# Side-chain swaps in a minibinder against a DUF3263 protein

How can a small helical protein grip a surface where hydrophobic side chains alternate with charged ones? It has to cover the nonpolar patches while leaving each charge either a partner or access to water. That is the problem posed by this site, a helical surface and an adjoining loop on the DUF3263 domain-containing protein from Jatrophihabitans sp.

Target sequence: MEHDHPTDAELITYAGRFYRRPGAREQAVRAELRLSATRFWQLVIAVLDSPGRIAALPQDLWPVVKRLDEERLRRMPKAG

Starting minibinder, 78 residues: SLTKKEKKAIKKKIREMREITKKMIKQHKDALRSLKKARRKSSSGAERRELERKIRQTERALRKTKRKLRRTNALIAQ

Predicted structure:
Amino acid sequence: MEHDHPTDAELITYAGRFYRRPGAREQAVRAELRLSATRFWQLVIAVLDSPGRIAALPQDLWPVVKRLDEERLRRMPKAG
Amino acid sequence: SLTKKEKKAIKKKIREMREITKKMIKQHKDALRSLKKARRKSSSGAERRELERKIRQTERALRKTKRKLRRTNALIAQ
Repeated sequence: MEHDHPTDAELITYAGRFYRRPGAREQAVRAELRLSATRFWQLVIAVLDSPGRIAALPQDLWPVVKRLDEERLRRMPKAG
Repeated sequence: SLTKKEKKAIKKKIREMREITKKMIKQHKDALRSLKKARRKSSSGAERRELERKIRQTERALRKTKRKLRRTNALIAQ
């Protein structure tokens, strides 16, 4: 297949897309990006942890990056 | 070769991400404090070893997040 290595923009697009059914994103990622769920999220996190890669993304994806970071923040354990 | 307008928009987006990164640092510090408190109260050897692993993971995540903050500040300063 022509898409053996997804771009950062593709990773963020799939990470931010809404899926109605459990497992649907993982199925799409496997079928279309040829990545396991574990590897996909590792790559997404690597982008989110890299300010330079974030800055290079198309501008229309920054709301997605912000939402993904806010979701990560919300899922973190809170003290007390 | 970005225009001045495009550079300004990118810096604004990066400043927004900086604020989220600062909140992540605070939450990592709070989690670390809570894990160390739980370790002090634990009487189970297996539980203490699991807590120690989580503490090390949280310390690594905190260092990474602080590094992200430094790189974010550097991009804004350019």

All structures and changes in binding here come from computation, not measurement. Each design is made from, and compared with, the parent sequence, meaning the best one so far.

## 1. K23M

What happens when binder Lys23, in helix 1, becomes an uncharged methionine?

Prediction: The modelled interaction gets much weaker. Lys23 rests against target Leu73, whereas the variant cannot be placed reliably on the target. Methionine ought to suit a leucine neighbor, so this contact does not explain the loss.

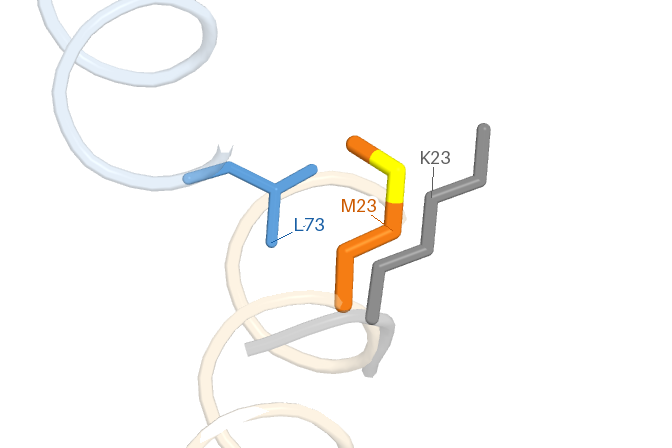
K23M near target Leu73, overlaid on the parent pose, with the old side chain gray, the new one orange and target residues blue. Here and below, any dashes link polar atoms that lie close in one sampled model; the text counts only contacts that most of the models share.

## 2. Q27L

One turn along helix 1, how does leucine fare in place of binder Gln27?

Prediction: The design comes out far behind. Gln27 also lies against target Leu73, and with leucine no dependable binding arrangement emerges. The polar amide may matter here.

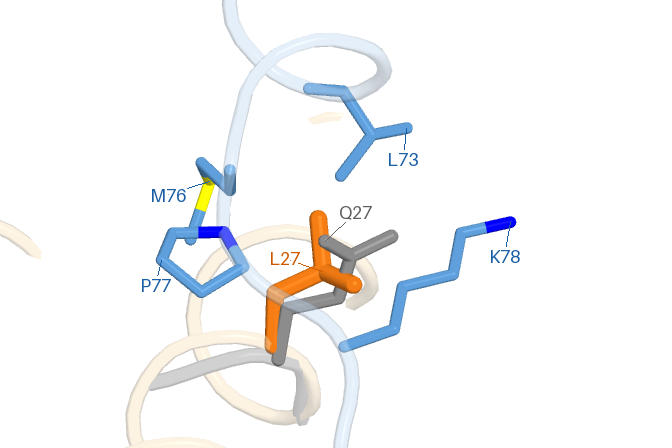
Q27L overlaid on the parent pose, beside target Leu73, Met76, Pro77 and Lys78.

## 3. T72I

What follows from replacing Thr72, in the binder's helix 2, with isoleucine?

Prediction: The swap is computed to be unfavorable. Threonine only grazes target Pro51 and isoleucine packs against it, but binder Met17 loses its contact with target Val65. That loss may outweigh the local gain.

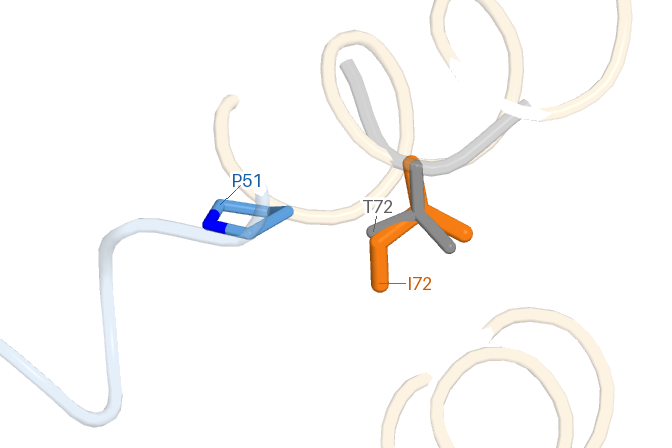
T72I beside target Pro51.

## 4. Q27V

How does a short, branched valine do at binder position 27?

Prediction: Q27V is predicted to destabilize the complex greatly. Glutamine's contact with target Leu73 gives way to an uncertain pose. Both nonpolar replacements fare badly, suggesting that glutamine's reach or polarity is useful.

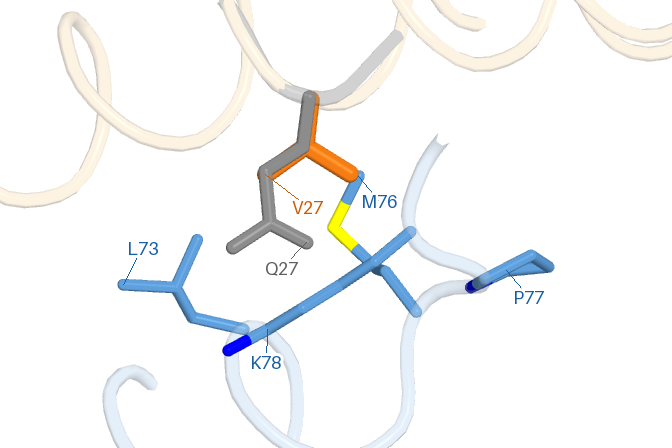
Q27V overlaid on the parent pose, with target Leu73, Met76, Pro77 and Lys78.

## 5. I20K

What does a positive lysine do in place of binder Ile20, in helix 1?

Prediction: It makes the modelled interaction far weaker. Ile20 packs against target Asp69, Glu70 and Leu73. Lysine could in principle pair with either acid, yet the variant has no well-defined placement. Nonpolar packing may count for more here than charge matching.

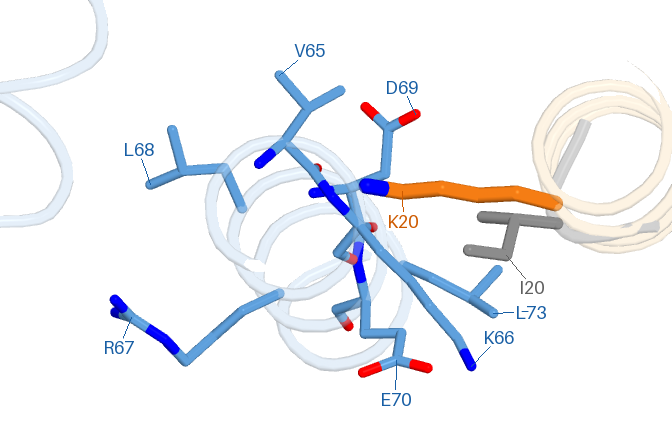
I20K overlaid on the parent pose, among target residues including Lys66, Asp69, Glu70 and Leu73.

## 6. I20R

And if binder Ile20 becomes arginine?

Prediction: This is computed to be highly unfavorable. No trustworthy arrangement replaces isoleucine's fit against target Asp69, Glu70 and Leu73. As with lysine, a flexible, charged chain probably substitutes poorly for a compact hydrophobic one.

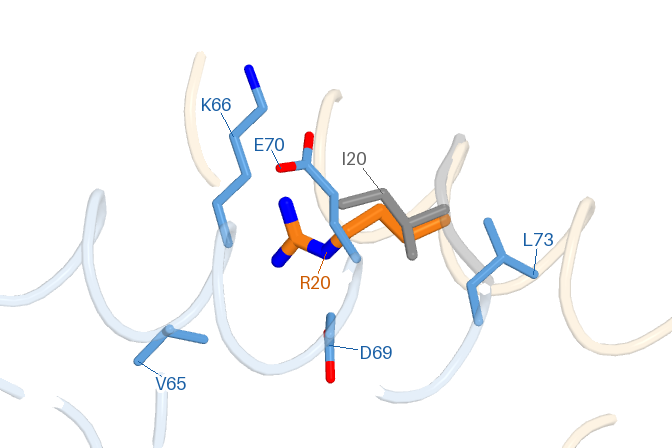
I20R overlaid on the parent pose, near target Val65, Lys66, Asp69, Glu70 and Leu73.

## 7. I14Y

What is the effect of tyrosine at binder Ile14, in helix 1?

Prediction: The design falls far behind in the prediction. Ile14 lightly brushes target Pro51, Ile54 and Ala55, while tyrosine leaves the binding mode in doubt. Light contact need not mean spare room, and the ring may be too large.

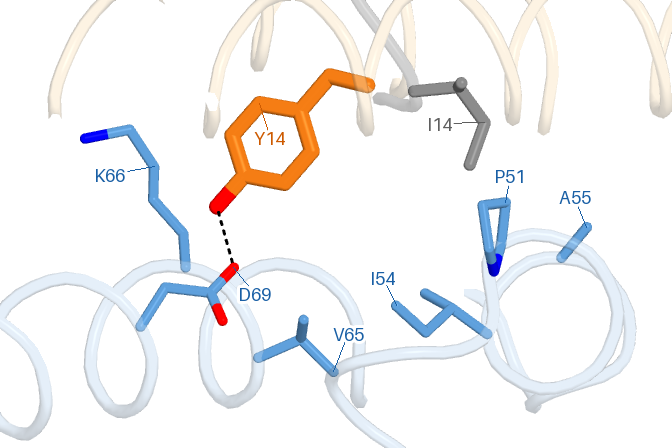
I14Y with target Pro51, Ile54, Ala55, Val65, Lys66 and Asp69.

## 8. K23V

How does valine compare with lysine at binder position 23?

Prediction: Valine is predicted to destabilize the complex severely. Lysine reaches target Leu73, but the variant's contacts cannot be assigned with confidence. With methionine also faring badly, this parent may prefer a polar residue here.

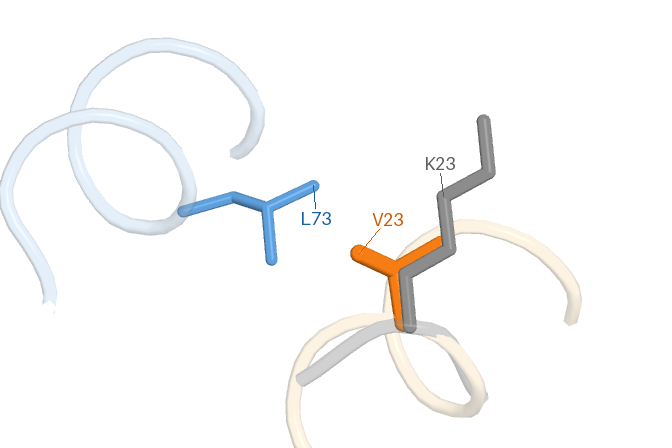
K23V overlaid on the parent pose, next to target Leu73.

## 9. M24A

What happens when binder Met24, in helix 1, is shortened to alanine?

Prediction: The modelled interaction weakens sharply. Met24 spans target Asp69, Leu73 and Met76, and the alanine variant finds no convincing fit. A methyl group presumably cannot fill the same space.

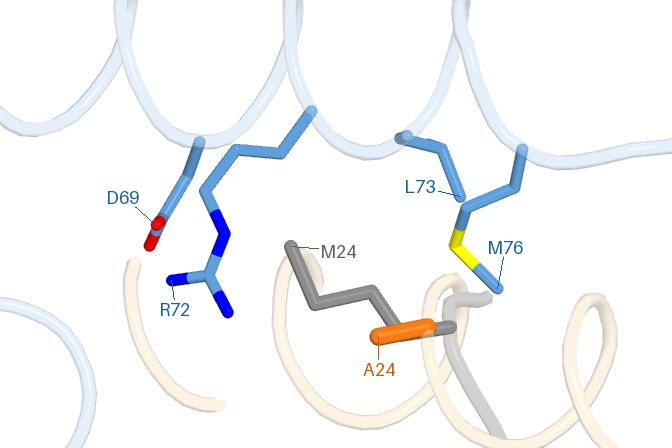
M24A overlaid on the parent pose, with target Asp69, Arg72, Leu73 and Met76.

## 10. K68Y

In helix 2, what comes of exchanging binder Lys68 for tyrosine?

Prediction: The swap is computed to be very unfavorable. Lys68 hydrogen-bonds to the backbone of target Leu48, lies against Asp49 and Pro51, and forms a salt bridge with Asp69, although the target's positive Arg72 is close. The variant's pose is unresolved. Giving up the salt bridge and lysine's hydrogen bond probably costs more than removing the repulsion saves.

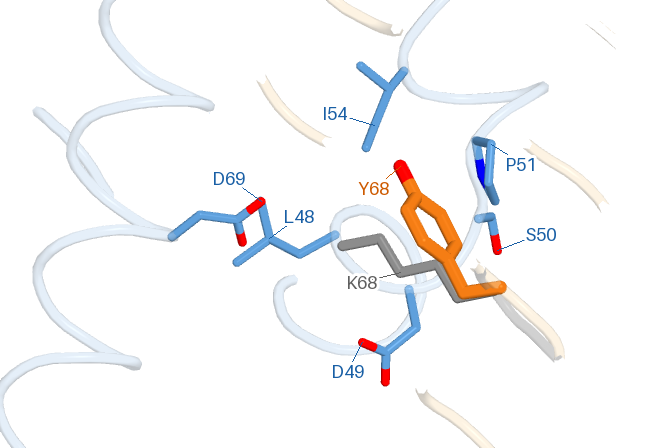
K68Y overlaid on the parent pose, near target residues including Leu48, Asp49, Pro51 and Asp69.

## 11. M24H

How does histidine serve in place of binder Met24?

Prediction: M24H comes out far behind. Methionine's packing against target Asp69, Leu73 and Met76 has no reliable counterpart in the variant. Together with alanine, this polar ring suggests that the position needs both length and hydrophobic character.

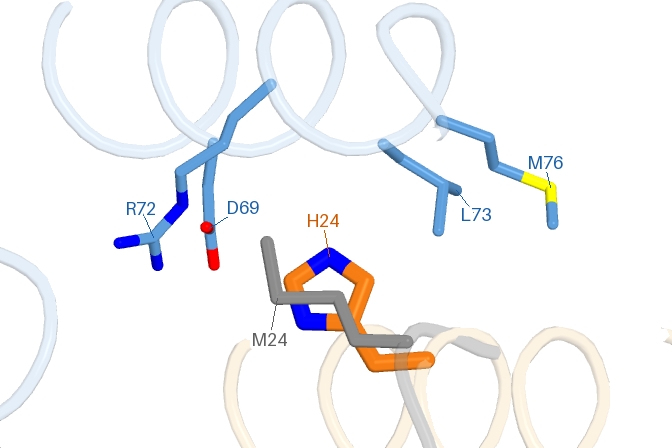
M24H among target Asp69, Arg72, Leu73 and Met76.

## 12. I10W

What does tryptophan do at binder Ile10, early in helix 1?

Prediction: The modelled interaction gets weaker, so the starting design remains the parent sequence. Ile10 touches target Ala55, whereas Trp10 meets target Val65 and Lys66 with the binder in a different pose. The large ring may favor a placement that suits the rest of the interface less well.

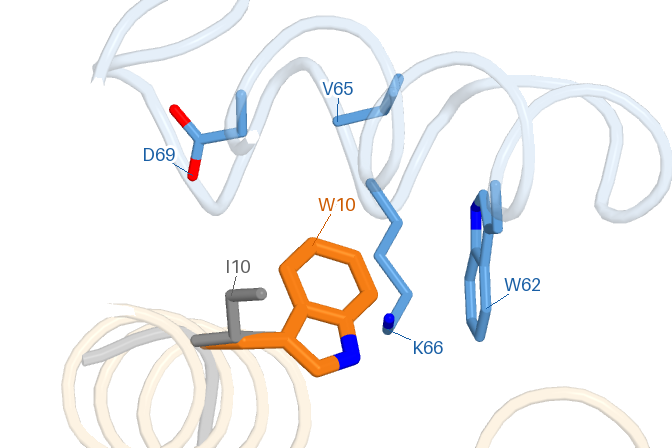
I10W with the old binder overlaid on the new pose, near target Trp62, Val65, Lys66 and Asp69.

## 13. A31Y

Farther along helix 1, what happens when binder Ala31 becomes tyrosine?

Prediction: A31Y is predicted to stabilize the complex greatly, and this design becomes the parent sequence. Alanine scarcely reaches target Pro77, while tyrosine lies against both Pro77 and Lys78 in the loop. Aromatic rings pack well against proline and the hydrocarbon part of lysine, which likely outweighs the contact that binder Ile20 loses with target Glu70.

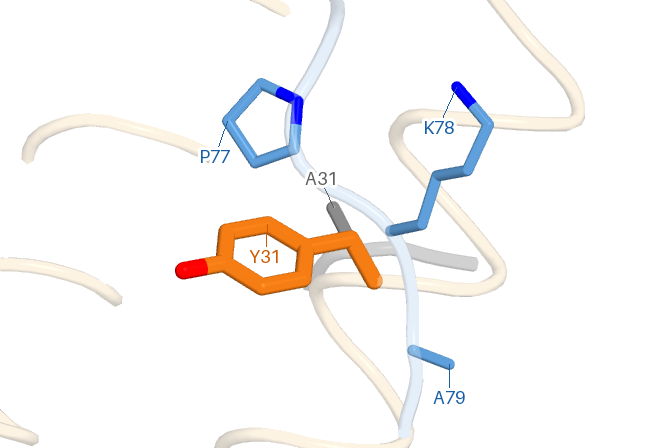
A31Y beside target Pro77, Lys78 and Ala79.

## 14. K13F

How does phenylalanine fare in place of binder Lys13, in helix 1?

Prediction: The modelled interaction gets stronger, and the parent sequence now carries K13F/A31Y. Lys13 touches target Trp62 and hydrogen-bonds to its backbone. Phe13 gives up that bond but nestles against target Ile54, Trp62 and Val65, a hydrophobic patch that plausibly suits a ring better than a charge.

Other new contacts may contribute. Binder Glu16 forms a salt bridge with target Lys66, binder Met17 touches the same lysine, and binder Ile20 regains target Glu70.

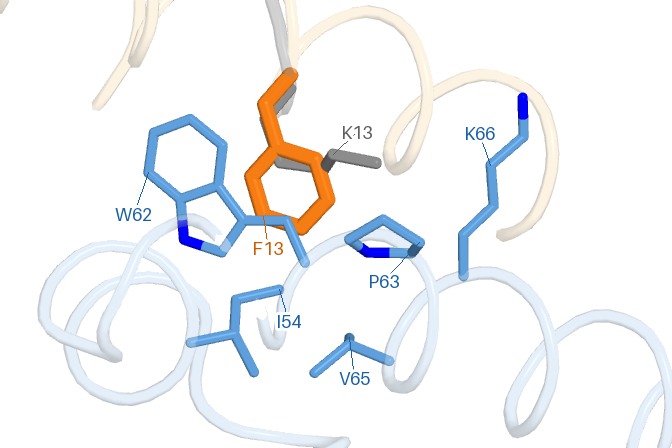
K13F with target Ile54, Trp62, Pro63, Val65 and Lys66.

## 15. Y31F

What if binder Tyr31 becomes phenylalanine, the same ring without a hydroxyl?

Prediction: The design comes out about level, and the parent keeps tyrosine. Both rings rest on target Pro77 and Lys78, so the hydroxyl appears to add little.

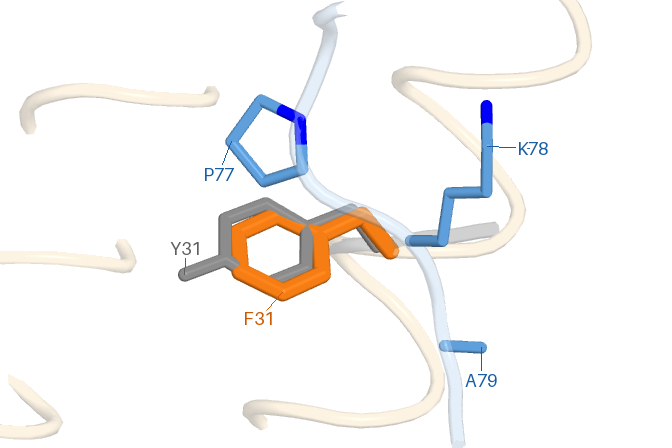
Y31F beside target Pro77, Lys78 and Ala79.

## 16. K23S

What is the effect of a small, polar serine at binder position 23?

Prediction: The swap is computed to be roughly neutral, and Lys23 stays. Serine, like lysine, touches target Leu73, so neither length nor charge seems essential. Polarity could explain the contrast with methionine and valine, but those swaps lack K13F/A31Y, and the present parent may simply be more tolerant.

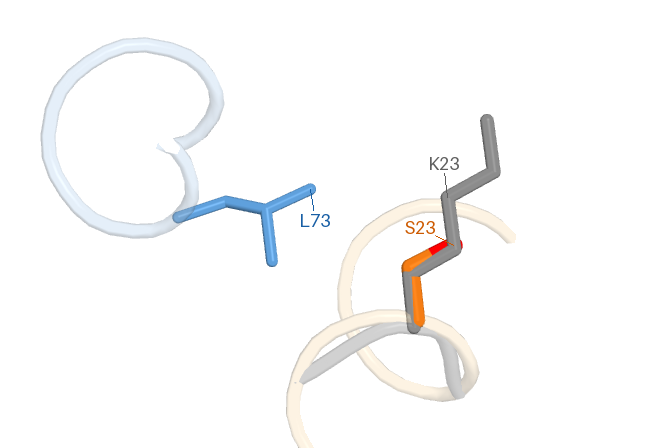
K23S next to target Leu73.

## 17. Y31M

How does a flexible methionine compare with binder Tyr31?

Prediction: The modelled interaction is essentially unchanged, and tyrosine is retained. Methionine keeps the contacts with target Pro77 and Lys78 and adds Ala79. Binder Ile20 and Gln27 both pick up target Leu73, while Gln27 loses its contact with target Met76 and its hydrogen bond to the Pro77 backbone. These changes may offset each other, and an aromatic ring seems optional here.

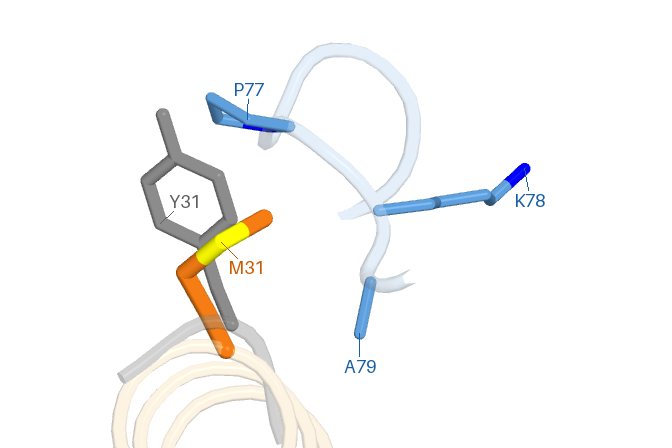
Y31M beside target Pro77, Lys78 and Ala79.

## What the target wants from a binder

The best design overall is K13F/A31Y, which comes out far ahead of the start in the prediction and has a confidently modelled interface.

Final sequence: SLTKKEKKAIKKFIREMREITKKMIKQHKDYLRSLKKARRKSSSGAERRELERKIRQTERALRKTKRKLRRTNALIAQ

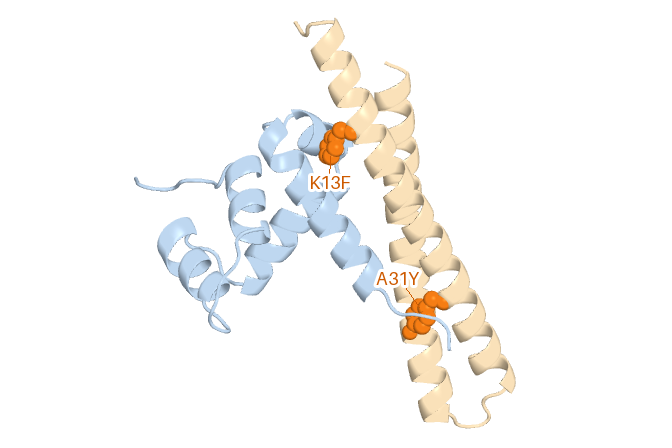
The whole final complex, with the target pale blue, the binder pale orange and the K13F/A31Y side chains as orange spheres.

The predictions favor a substantial, largely nonpolar side chain toward each end of helix 1's binding face. Phenylalanine at binder position 13 covers target Ile54, Trp62 and Val65. At position 31, tyrosine, phenylalanine and methionine do about equally well against target Pro77 and Lys78.

Between these ends, the predictions favor keeping binder Ile20 against target Asp69 and Glu70, and binder Met24 against target Asp69, Leu73 and Met76. They also favor binder Gln27, which in the final design hydrogen-bonds to the backbone of target Pro77. On helix 2, Lys68 supplies a positive partner for target Asp69 and a hydrogen bond to the backbone of target Leu48.

The binder swaps to avoid, at least as computed on the starting sequence, are a positive charge at 20, alanine or histidine at 24, leucine or valine at 27, methionine or valine at 23, and isoleucine at 72. Aromatic bulk is useful only in particular places, since tryptophan at 10 and tyrosine at 14 or 68 are all predicted to destabilize the complex.